User: How can a small protein grip a helical surface where exposed hydrophobic side chains lie among flexible, positively charged lysines? My target is a HEPN AbiU2-like domain-containing protein from Psychroflexus, possibly just one domain of it.

Target: MEKHLLKIIQTQGVLIMTLKHNVDYMEAYAVFRRKELININHLLRLYHLVQNDSVLILYKLIKNDESYSLDNLKALLFSNKLIDKKDNFLKAVSISKKIKKKYKQLNIEEIRDTYIGHFDLSRNEHYIKSKDFKLLSEYLQDYFWYIESLFGEERTDVDRFSYKSLMPILDLEIKNHKKNNQ

Starting 64-residue minibinder: MSIEELFKEEGEEFFEQLLELIEDAENPKEQLKDFFSDDDEDSDELIKEFLEFAEKKGRFSKLS

Expert: It has to cover the greasy patches while leaving the charges with water or a partner. Initially, three binder helices gather around target Phe78, Phe89 and Leu90, with lysines along the rim. All structures and outcomes here are computed, not measured, so real binding may differ.

User: What does p.Leu18Phe + p.Glu20Lys + p.Asp34Glu + p.Asp38Ser do?

Expert: Predicted affinity falls sharply, and no reliable pose emerges. Binder Leu18 originally rests on target Phe78, and binder Asp34 hydrogen-bonds to target Ser94. Crowding, or losing acids near lysines, may be responsible. The starting design remains the current lead.

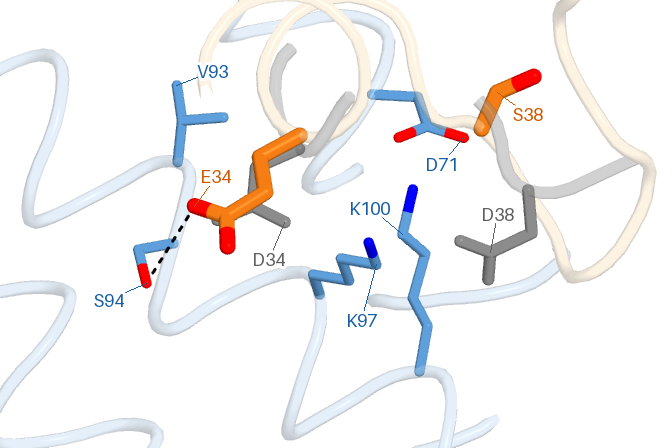
Swaps p.Asp34Glu + p.Asp38Ser, with old side chains gray, new ones orange, and target residues including Ser94, Lys97 and Lys100 blue. Dashes in these pictures mark polar contacts in a single prediction; only those that persist from model to model count as bonds in the text.

User: And p.Glu5Asp + p.Gln17Tyr?

Expert: This mutant is predicted to bind more tightly and becomes the current lead. On binder helix 2, Gln17 touches target Phe78 and hydrogen-bonds to its backbone; Tyr17 instead lies against both Phe78 and Lys81. A ring suits an aromatic neighbour and lysine's hydrocarbon stem, which probably explains the gain, since position 5 makes no lasting contact.

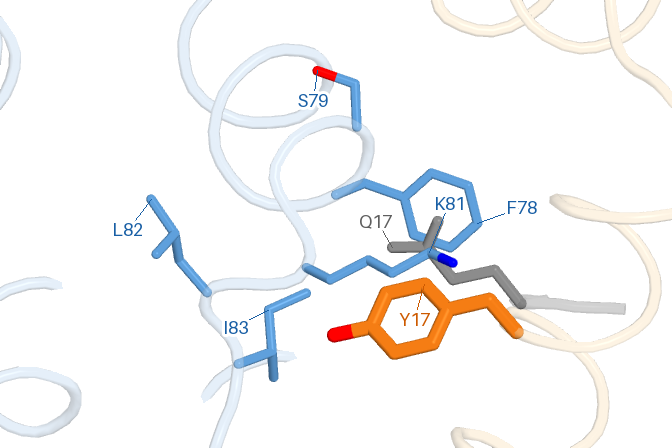
Swap p.Gln17Tyr beside target Phe78, Lys81 and Ile83.

User: What about p.Glu13Tyr + p.Leu18Gln + p.Leu21Ile + p.Asp34Ser?

Expert: It comes out far behind in the prediction, without a dependable placement. It removes binder Glu13's salt bridge to target Lys81 and alters two leucines covering target Phe78, so both charge pairing and hydrophobic fit may suffer.

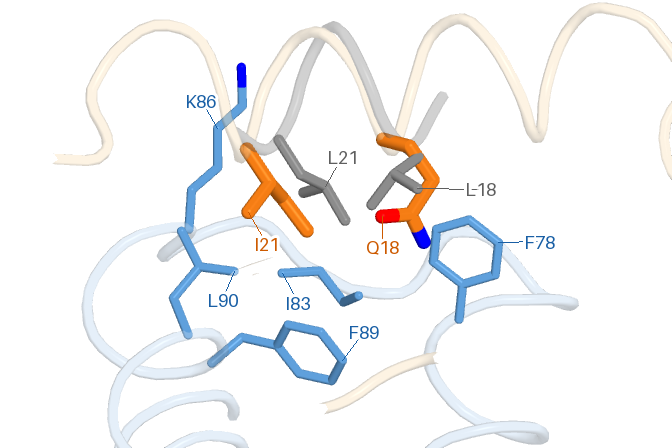
Swaps p.Leu21Ile + p.Leu18Gln overlaid on the earlier pose, near target Phe78, Ile83 and Phe89.

User: How does p.Leu6Asn + p.Tyr17Lys + p.Gln31Trp + p.Phe35Met fare?

Expert: Predicted affinity decreases greatly. Binder Trp31 and Met35 actually reach more of the target, including Val93. However, binder Asn6 trades packing on target Ala75 and Ser79 for a backbone hydrogen bond, and binder Lys17 sits against target Lys81. Lost packing and like-charge repulsion may outweigh the additions.

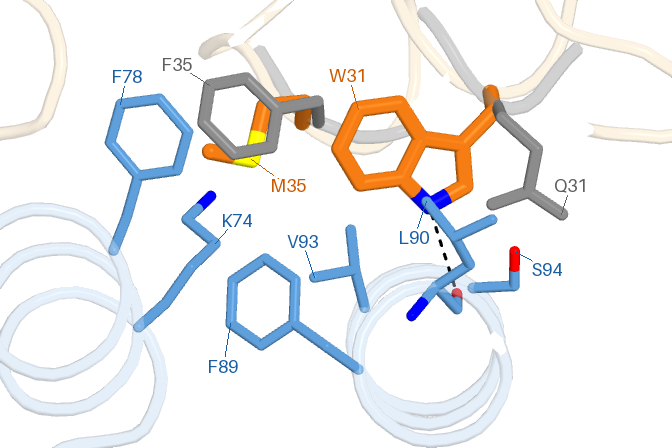
Swaps p.Phe35Met + p.Gln31Trp among target Phe78, Phe89, Leu90 and Val93.

User: What happens with p.Ile3Leu + p.Phe7Tyr + p.Phe35Tyr + p.Phe36Leu?

Expert: The mutant is predicted to bind far more weakly, and its position is uncertain. In the current lead, binder Ile3, Phe7 and Phe35 all touch target Phe78. The added hydroxyls might be costly to bury there without hydrogen-bond partners.

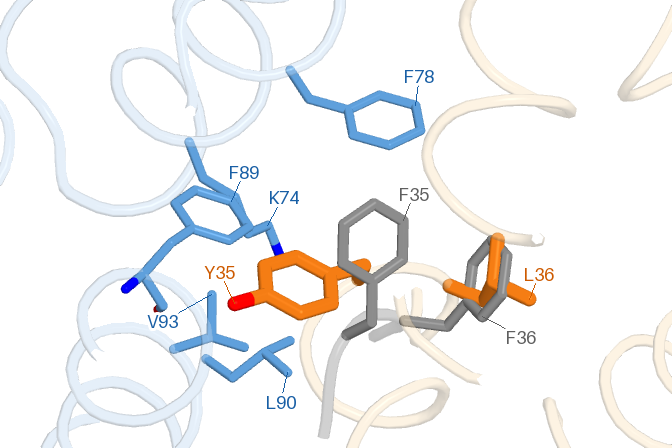
Swaps p.Phe35Tyr + p.Phe36Leu superimposed on the earlier pose, with target Lys74, Phe78 and Phe89.

User: And p.Leu6Ile + p.Tyr17Trp?

Expert: Predicted affinity falls steeply, leaving no trustworthy pose. Binder Leu6 had fitted against target Ala75 and Ser79. Isoleucine branches closer to the backbone, and tryptophan may be too bulky for tyrosine's place by target Phe78; either could spoil the fit.

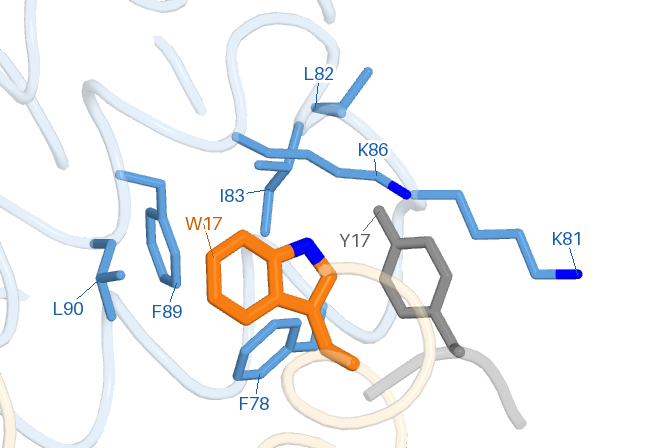
Swap p.Tyr17Trp with target Phe78, Lys81 and Ile83.

User: What of p.Phe7Leu + p.Leu21Lys + p.Asp34Glu + p.Phe35Leu?

Expert: These swaps are predicted to weaken binding severely, with no settled arrangement. Binder Leu21 normally nestles among target Phe78, Ile83, Lys86 and Phe89. Placing a positive charge in that largely greasy hollow is one plausible cause.

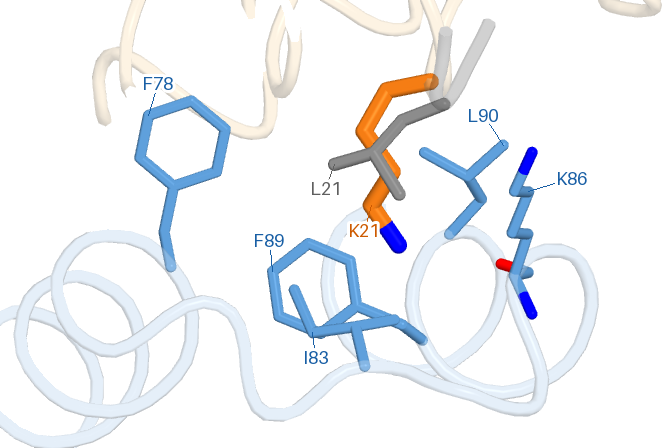
Swap p.Leu21Lys laid over the earlier pose, among target Phe78, Ile83, Lys86 and Phe89.

User: How about p.Leu6Tyr + p.Glu13Gln + p.Asp34Asn + p.Ser37Phe?

Expert: It lands far behind in the prediction and cannot be placed reliably. Neutralizing binder Glu13 removes its salt bridge to target Lys81. Losing two acids while adding two large rings may suit this lysine-rich surface poorly.

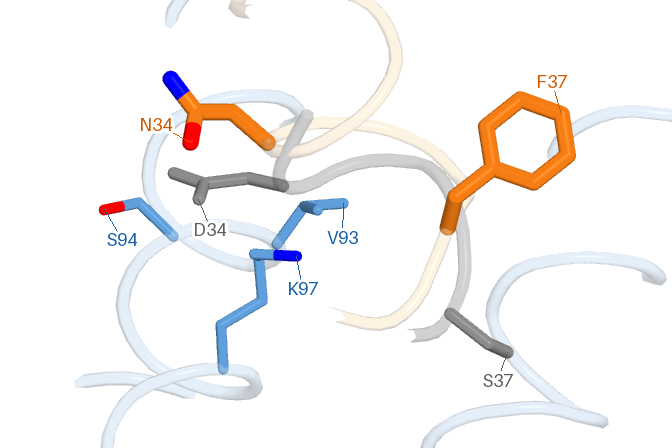
Swaps p.Asp34Asn + p.Ser37Phe near target Val93, Ser94 and Lys97.

User: What does p.Gln31Asn + p.Ser64Gln give?

Expert: Predicted affinity rises, making this the current lead. On binder helix 3, the shorter Asn31 touches target Leu90 as glutamine did, while position 64 has no steady partner. Target Lys81 switches its salt bridge from binder Glu13 to Glu10. These contacts do not clearly explain the gain.

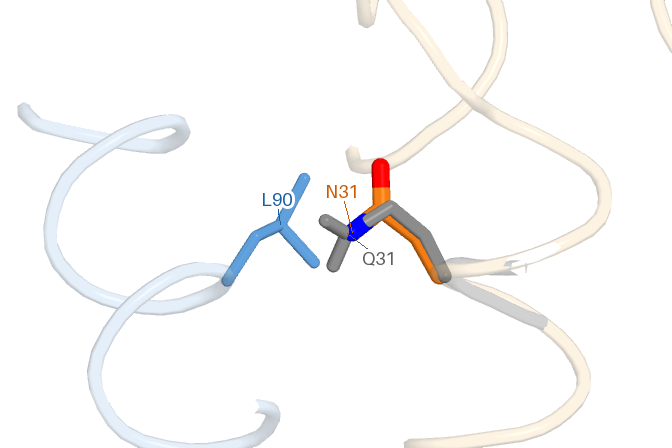
Swap p.Gln31Asn beside target Leu90.

User: And p.Phe14Asn + p.Tyr17Phe + p.Leu21Ala + p.Asp34Glu?

Expert: This mutant is predicted to bind much more weakly. Without its hydroxyl, binder residue 17 loses hydrogen bonds to the backbone of target Leu82 and Ile83. Binder Ala21 no longer reaches target Phe78, Ile83 or Phe89, and Glu34 lacks aspartate's salt bridge to target Lys97. Each loss could contribute.

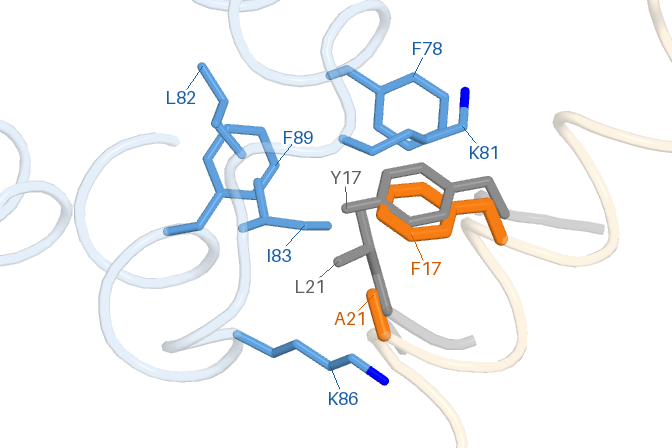
Swaps p.Tyr17Phe + p.Leu21Ala with target Phe78, Leu82, Ile83 and Phe89.

User: What about p.Ile3Val + p.Phe14Glu + p.Ala25Tyr + p.Phe35Leu?

Expert: Predicted affinity decreases sharply, and the pose is unresolved. Binder Phe35 had spanned target Lys74, Phe78 and Phe89. Leucine may cover them less well, while binder Glu14 could bring charge against the hydrophobic patch.

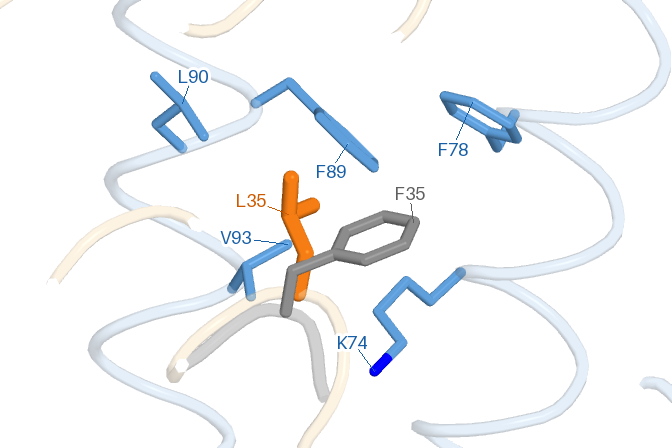
Swap p.Phe35Leu near target Lys74, Phe78 and Phe89.

User: How does p.Tyr17Leu + p.Asp34Glu compare?

Expert: It comes out behind in the prediction. Binder Leu17 still touches target Phe78 and Lys81 but cannot make tyrosine's hydrogen bonds. Binder Glu34 keeps target Ser94 yet loses Lys97, suggesting that an acid's length matters as well as its charge.

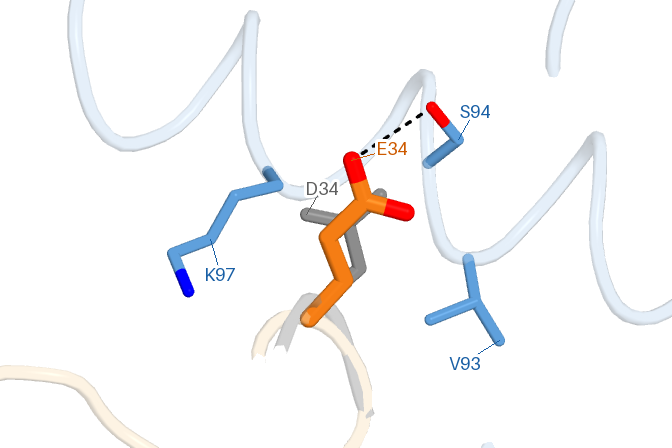
Swap p.Asp34Glu beside target Val93, Ser94 and Lys97.

User: And p.Glu13Asp + p.Phe14Gln?

Expert: Predicted affinity is essentially unchanged, so the current lead stays. Binder Glu13 was only grazing target Lys81, and Gln14 still meets target Phe78. Position 14 apparently does not require a ring.

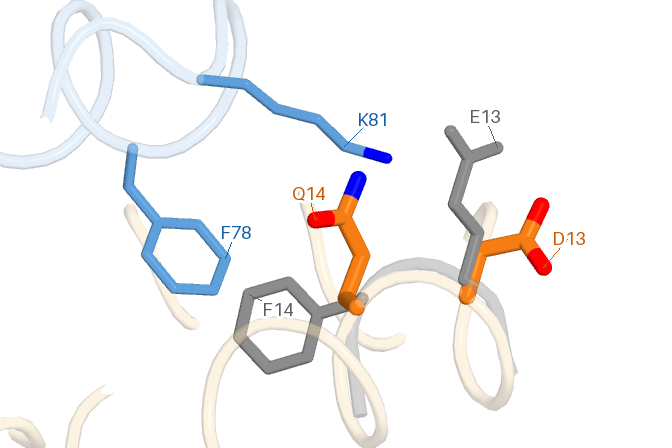
Swaps p.Phe14Gln + p.Glu13Asp near target Phe78 and Lys81.

User: What happens with p.Leu18Val + p.Asn31Gln?

Expert: The pair is predicted to weaken binding greatly, with no credible docking. Earlier leads accommodated Gln31 against target Leu90, so suspicion falls on binder Val18. Valine favors helices less than leucine and may not reach target Phe78.

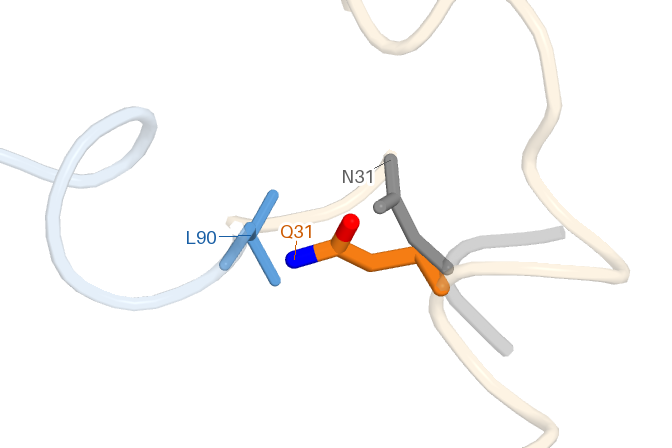
Swap p.Asn31Gln mapped onto the earlier pose, beside target Leu90.

User: What about p.Glu12Asp + p.Phe14Ala + p.Asp39Tyr + p.Glu49Lys?

Expert: Predicted affinity increases, and this mutant becomes the current lead. In a binder loop, Asp39 had no stable contact; Tyr39 lies against target Ile62, Lys63, Lys100, Tyr103 and Lys104, with a backbone hydrogen bond to Asp71. Binder Asp38 gains a salt bridge to target Lys74. Binder Ala14 only brushes target Phe78, and positions 12 and 49 stay unengaged, so loop anchoring is the likeliest explanation, though no mutant isolates it.

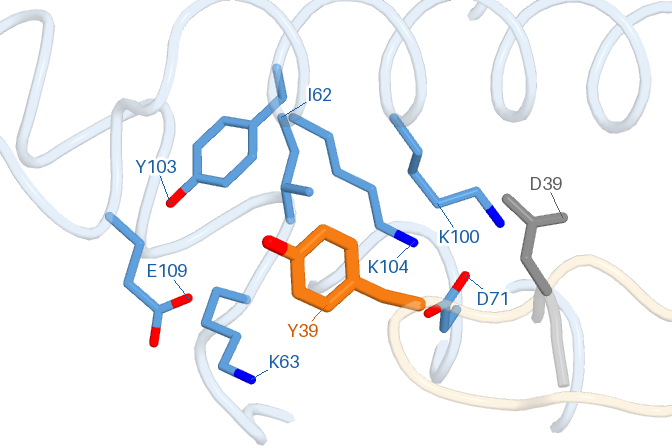
Swap p.Asp39Tyr, with the old binder laid onto the new pose, among target Ile62, Lys63, Lys100, Tyr103 and Lys104.

User: Which design is best overall, and what does this target want?

Expert: The current lead, which comes out far ahead of the start in the prediction, with a confidently modelled interface. It carries p.Glu5Asp + p.Glu12Asp + p.Phe14Ala + p.Gln17Tyr + p.Gln31Asn + p.Asp39Tyr + p.Glu49Lys + p.Ser64Gln.

Final sequence: MSIEDLFKEEGDEAFEYLLELIEDAENPKENLKDFFSDYDEDSDELIKKFLEFAEKKGRFSKLQ

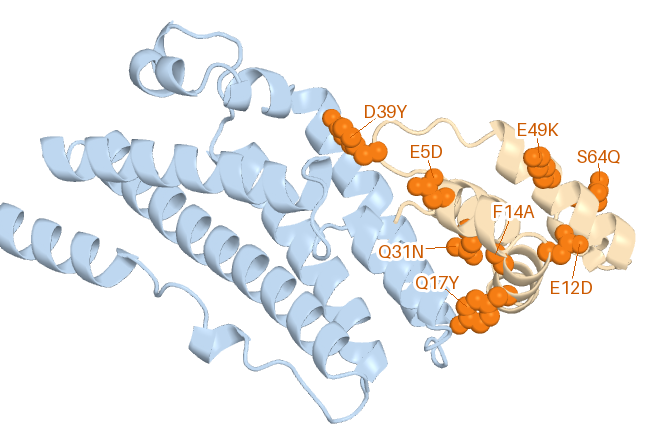
The final complex, with the target pale blue, the binder pale orange and side chains differing from the start as orange spheres.

The predictions favor hydrophobic cover around target Phe78 and Phe89 from binder Leu6, Phe7, Leu18, Leu21 and Phe35. They favor tyrosine at 17, combining packing with a hydrogen bond to the target backbone, and probably tyrosine at 39 and asparagine at 31. Around the rim, binder Glu10, Asp34, Asp38 and Asp40 pair with target Lys81, Lys97, Lys74 and Lys63, respectively. Binder position 14 can be small.

Because swaps came in groups, individual blame remains uncertain. Still, the predictions argue against reshaping Leu6, Leu18, Leu21 or Phe35, replacing Tyr17 or Asp34, and putting positive charge beside the target's lysines.